# Side-chain replacements in a minibinder against a cadherin domain-containing protein

A lone histidine, set in a strand near a leucine and an aspartate, marked the binding site on a cadherin domain-containing protein from a Fimbriimonadaceae bacterium. The binder was a helical miniprotein of 87 residues. All structures and binding outcomes here were predicted by computer, and none was measured.

Target sequence: MKTWQVIAAASAVYLGGCAGFAAYVPDGNTNTGGTPLQCAAITLSTNTNPQAPQGSDTEEVLQITNGQVNTLHGRSPGDAVVTLSITGLPNGLGFTFADGETQPTRTVPLNSTWNEDIHYLPDGTIQPGDYQVTIRAQEQGCPAVTQNVTVSVIGGG

Starting binder sequence: SKDAIVAELRRRMPGTPAAVYERLLRLYVRRLRREEAAGDGDDDAEAEAIRAEYESWSPEERRAYLNMSYFLEKRYPGSRDELIRAV

Binder helix 4 supplied most of the starting interface. Its Y70 hydrogen-bonded to that histidine, target H119, while its R63 and N67 bonded to the target backbone. Each variant was built on and compared with the reference, meaning the best design up to that point.

## R10->Q and R31->L

Binder R10 in helix 1 and R31 in helix 2, neither in steady contact with the target, became glutamine and leucine. Predicted binding was enhanced, and this variant became the reference.

The pose shifted, although neither new residue formed a lasting contact. The contacts did not explain the gain, and neither replacement could be credited alone.

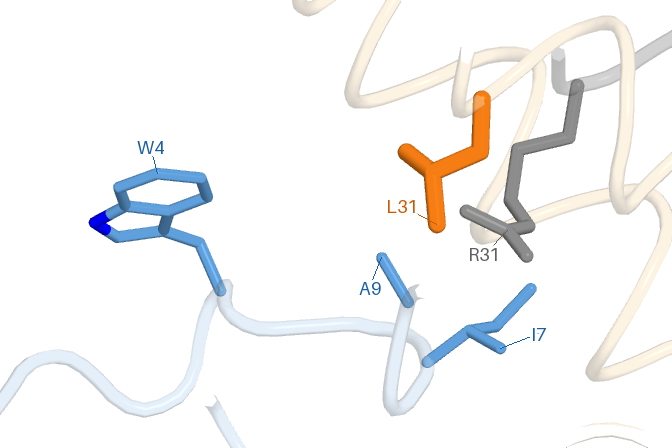
Binder R31->L is shown with target W4, I7 and A9, the old side chain in gray, the new in orange and target residues in blue. Each close-up shows one of several predicted models, with close polar atoms joined by dashes; only those that persist from model to model count as bonds in the text.

## S69->W

Tryptophan replaced binder S69, a helix 4 residue with no regular partner on the target. The prediction was unfavorable, and serine stayed.

The indole only grazed target L121, so it probably added bulk beside the interface without useful packing.

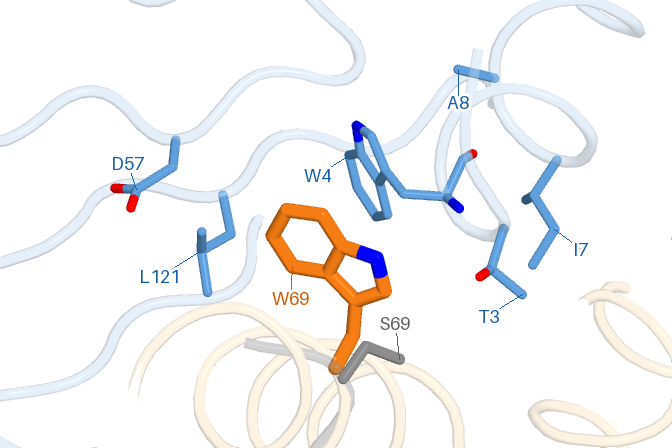
Binder S69->W is shown with target residues including W4, D57 and L121.

## R62->I

Binder R62 in helix 4, which brushed target D123 and T125, became isoleucine. This greatly weakened predicted affinity, and the reference stood.

No reliable pose emerged. A long, positive side chain may have suited the acidic surroundings of target D123, and a beta-branched residue may also have strained the helix.

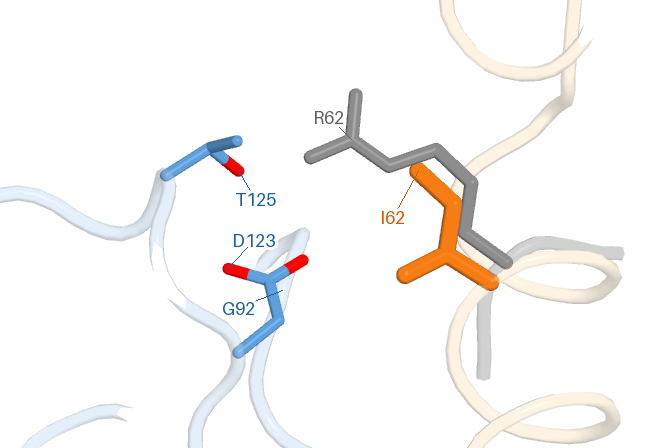
Binder R62->I is overlaid on the earlier pose beside target G92, D123 and T125.

## M13->N and Y54->V

Binder M13, in a loop, rested on target T102, while binder Y54 in helix 3 touched target I7 and hydrogen-bonded to target D123. With asparagine and valine in their places, the modelled interaction was much weaker, and both were dropped.

The binder could not be placed with confidence. Valine lacked the hydroxyl to reach the aspartate, a plausible cause, but losing methionine may have mattered too.

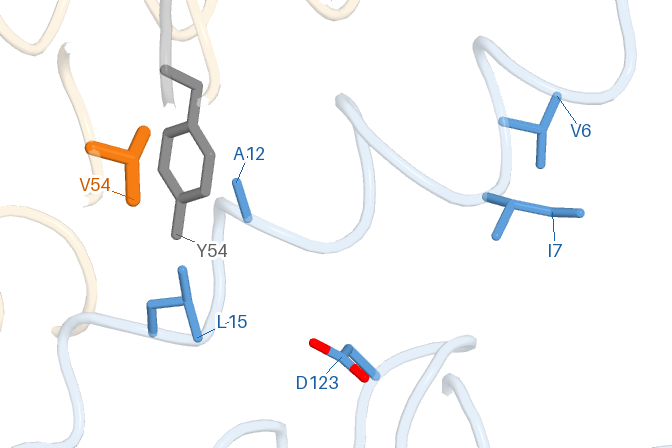
Binder Y54->V is shown with target residues including V6, I7 and D123.

## E35->A

Binder E35 in helix 2, which had no stable target contact, was trimmed to alanine. Against the reference, the effect was a reduction in predicted binding, so glutamate remained.

Alanine made no stable contact either, and the pose moved. The contacts left the loss unexplained.

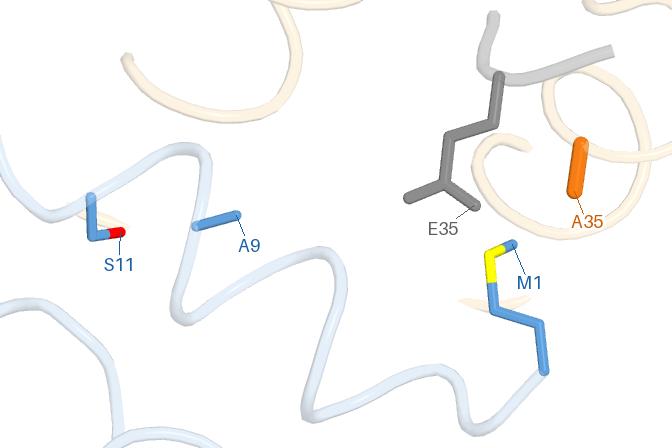
Binder E35->A is shown with target M1, A9 and S11.

## E55->L and R62->K

Leucine replaced binder E55, which lay against target T125 from helix 3, and lysine replaced binder R62, which skimmed target D123 and T125. Computed binding was enhanced, and both replacements entered the reference.

Leucine kept the contact with target T125, and lysine hydrogen-bonded to target N91. In the adjusted pose, binder E35 met target M1 and binder L66 met target W4. The new bond or a more hydrophobic fit against the threonine could have helped, but the two were not separated.

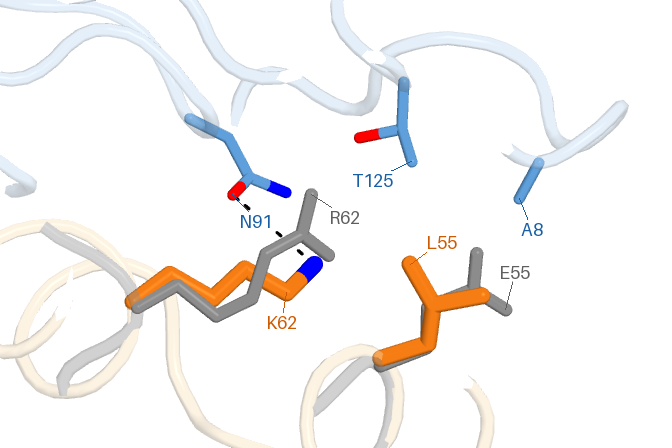
Binder R62->K and E55->L are shown with target A8, N91 and T125, the old binder overlaid on the new pose.

## R51->A and R63->E

Binder R51 in helix 3 leaned on target V6 and I7, while binder R63 bonded to the backbone of target L89 and P90 and lay against target L89 and L93. Replacing them with alanine and glutamate was predicted to be strongly unfavorable, and neither was kept.

No dependable pose was found. Glutamate could not donate hydrogen bonds to backbone carbonyls as arginine did, which likely contributed, although the alanine's share was unknown.

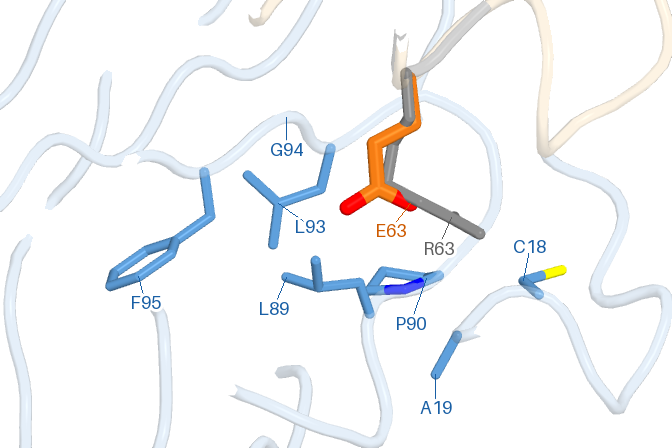
Binder R63->E is overlaid on the earlier pose near target L89, P90 and L93.

## Y65->T

Binder Y65 in helix 4, which sat against target T3, became threonine. Expected affinity fell sharply, and tyrosine was retained.

Threonine held no contact, and as the pose shifted, binder E35, R51 and L66 lost target M1, V6 and W4, respectively. The ring may have helped hold the target's N-terminal segment against the binder.

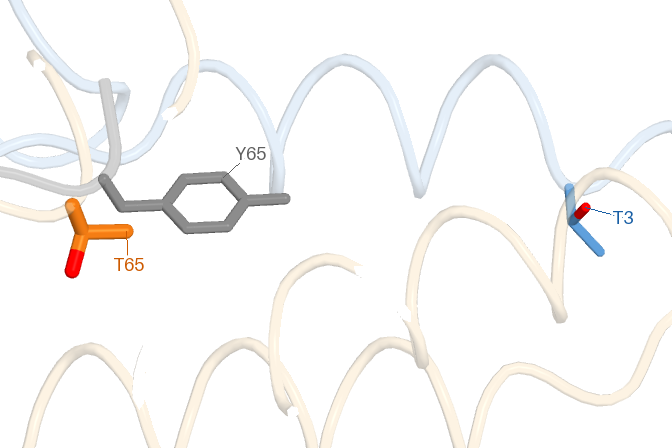
Binder Y65->T is shown with target T3.

## Y28->N and K62->R

Binder Y28 in helix 2, which touched target T3, became asparagine, and binder K62, bonded to target N91, reverted to arginine. In this variant the modelled interaction was severely weakened, leaving the reference unchanged.

Asparagine scarcely reached target T3, and arginine found no steady partner. The pose moved, with binder Y65 and S69 gaining target I7 and W4 while binder L66 lost target G92. Losing the lysine's bond may have hurt, as may asparagine's poor helix propensity.

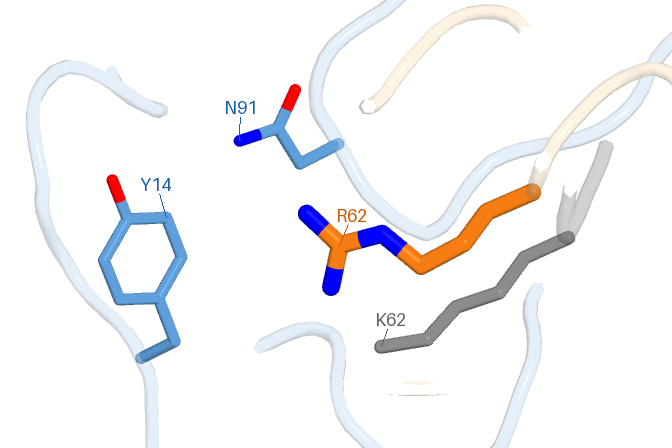
Binder K62->R is shown with target Y14 and N91.

## Y28->R

Binder Y28, in contact with target T3, was replaced by arginine. The effect on predicted binding was roughly neutral, and the reference kept tyrosine.

Arginine made no lasting contact, and the shifted binder lost packing against target M1 and W4. However, binder L31 and K74 reached target I7 and D99, and binder D43 hydrogen-bonded to target T3. These gains may have offset the losses.

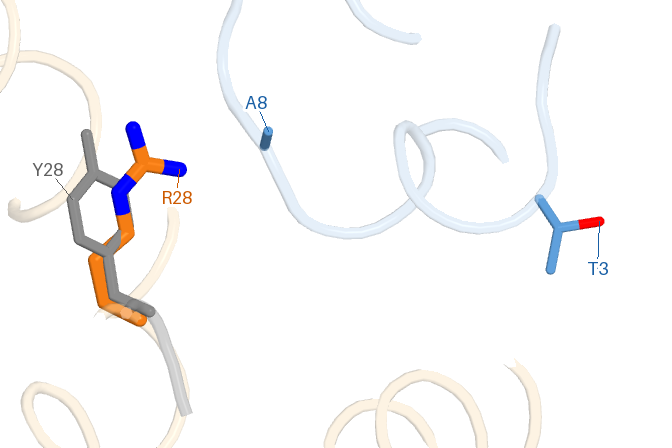
Binder Y28->R is shown with target T3 and A8.

## P59->I

Isoleucine replaced binder P59, which rested on target N91 near the start of helix 4. Little net change in computed binding followed, so proline stayed.

Isoleucine touched the same asparagine, apparently an adequate substitute, although the pose shifted and binder R63 lost its bond to the backbone of target P90.

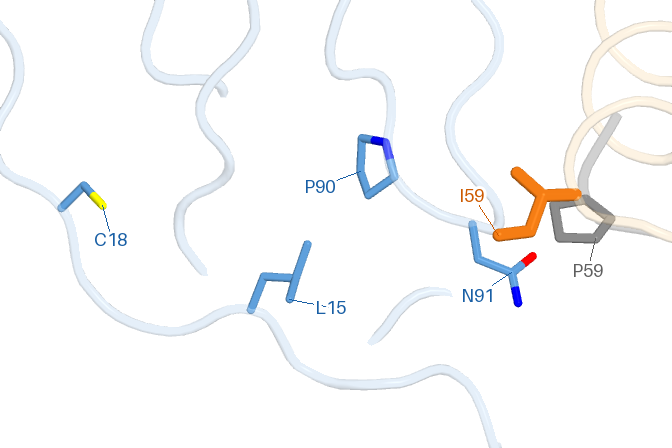
Binder P59->I is shown with target L15, C18, P90 and N91.

## P77->R

Binder P77, a loop residue without a steady target contact, became arginine. The prediction was favorable, and this variant became the reference.

Arginine did not engage the target either, and binder R51 left target V6 as the pose adjusted. Loop flexibility or overall charge may have played a part, but the contacts offered no explanation.

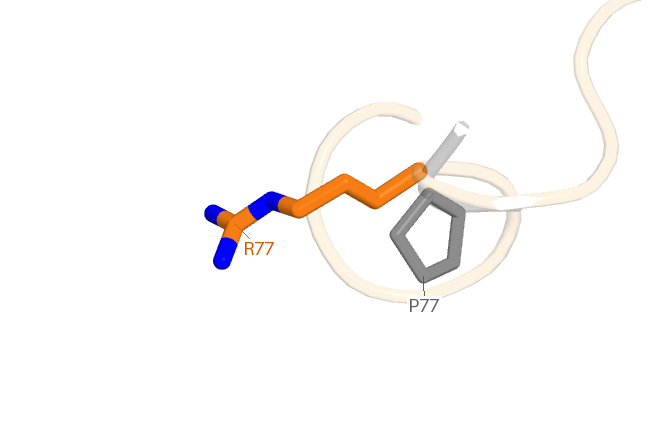
Binder P77->R is shown with no target residue near enough to draw.

## Y54->R and L66->P

Binder Y54, hydrogen-bonded to target D123, became arginine, and binder L66, lying across target G92, G94 and D123, became proline. The pair greatly reduced predicted affinity and was discarded.

The complex had no trustworthy pose. Proline probably disrupted helix 4, though removing the tyrosine could also have been costly.

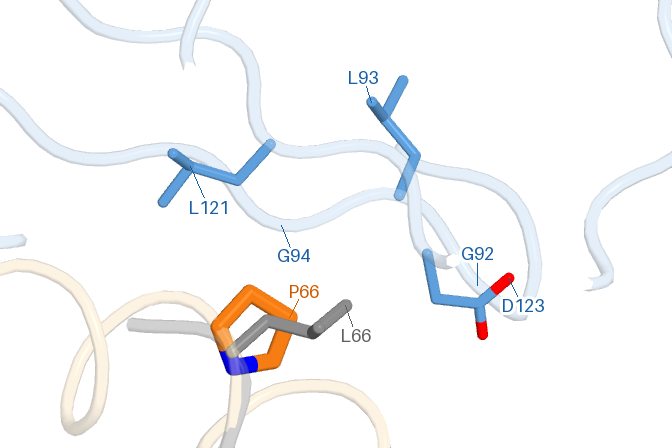
Binder L66->P is overlaid on the earlier pose near target G92, G94 and D123.

## R63->W and L66->E

Tryptophan replaced binder R63, the backbone partner of target L89 and P90, and glutamate replaced binder L66, which covered target G92, G94 and D123. The computed interaction was far weaker in this variant, and the reference held.

Its placement was uncertain. Tryptophan likely could not reproduce arginine's bonds, and glutamate may have been repelled by target D123, but neither effect was isolated.

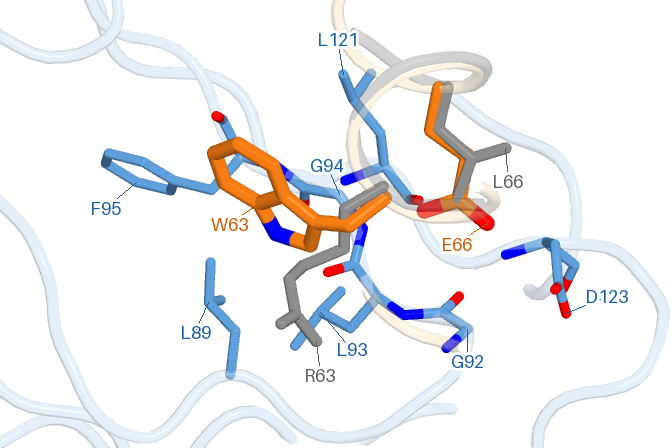
Binder R63->W and L66->E are overlaid on the earlier pose near target L89, L93, G94 and D123.

## P59->Y

Binder P59, still against target N91, became tyrosine. Relative to the reference, predicted binding was reduced, and proline was kept.

The ring touched target P90 and N91, but in the shifted pose binder R63 lost both its bond to target P90 and its packing against target L93. Isoleucine had cost the same bond without a clear penalty, so the ring's bulk or the lost leucine contact seemed the likelier cause.

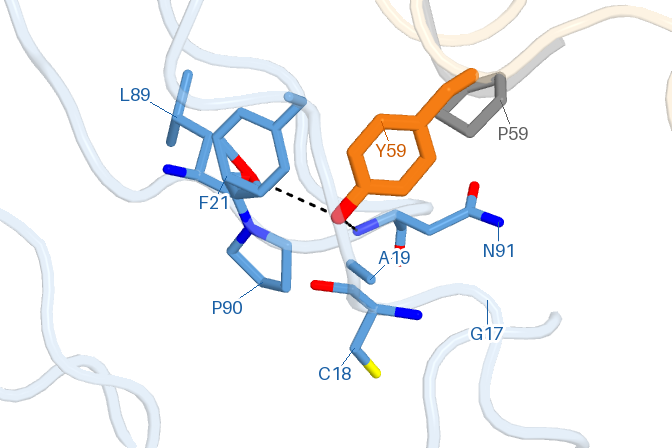
Binder P59->Y is shown near target L89, P90 and N91, the old binder overlaid on the new pose.

## Y54->K and R63->I

Binder Y54, bonded to target D123, became lysine, and binder R63, bonded to the backbone of target L89 and P90, became isoleucine. The prediction was highly unfavorable, and neither replacement was adopted.

The binder took a different pose, with isoleucine against target S56 and D57 and lysine lacking a stable partner. Removing both sets of hydrogen bonds probably cost it the original orientation.

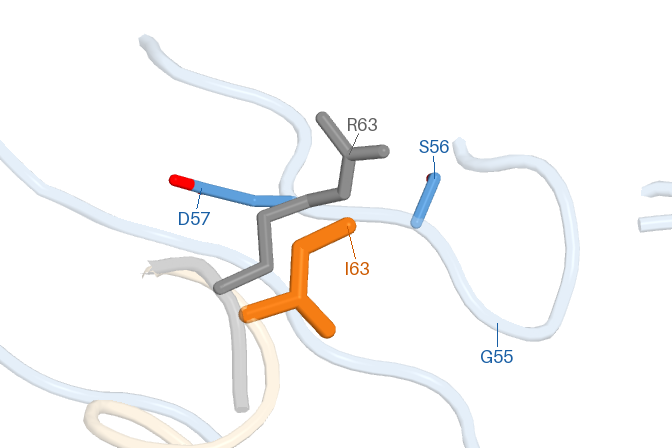
Binder R63->I is shown with target G55, S56 and D57, the old binder overlaid on the new pose.

## The final design and the target's preferences

The best design was the P77->R variant, which also carried R10->Q, R31->L, E55->L and R62->K. Its predicted binding was far better than that of the starting design, and its interface was modelled with confidence.

Final binder sequence: SKDAIVAELQRRMPGTPAAVYERLLRLYVRLLRREEAAGDGDDDAEAEAIRAEYLSWSPEEKRAYLNMSYFLEKRYRGSRDELIRAV

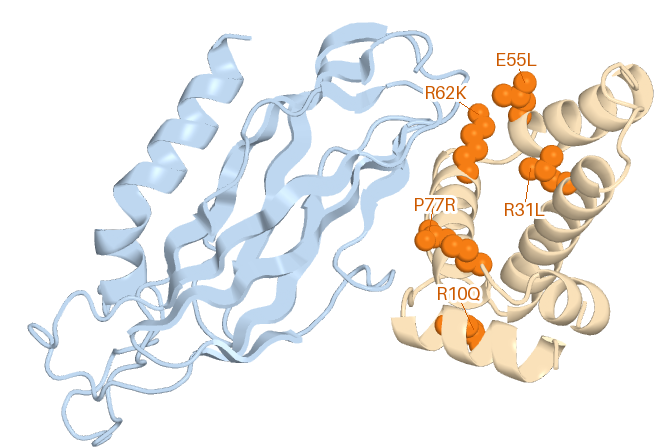
The final complex is shown with the target in pale blue, the binder in pale orange and side chains that differ from the start as orange spheres.

The predictions favored a binder with arginine at 63 to bond to the backbone of target L89 and P90, leucine at 66 to cover target G92 and G94, and tyrosine at 54 to bond to target D123. These positions were only replaced in pairs, so their individual importance was inferred. Binder Y70 against target H119, binder N67 against the backbone of target F95, and binder R12 and M13 along the target's D99 to T102 loop persisted in the final design but were never tested singly.

Around this core, the predictions favored binder lysine at 62 together with leucine at 55, tyrosine at 65, and proline or isoleucine at 59. They also favored binder E35, R77 and the Q10 and L31 pair, for reasons the contacts did not settle. They disfavored tryptophan at binder position 69, tyrosine at 59, isoleucine at 62 and threonine at 65, along with every pair that removed binder Y54, R63 or L66.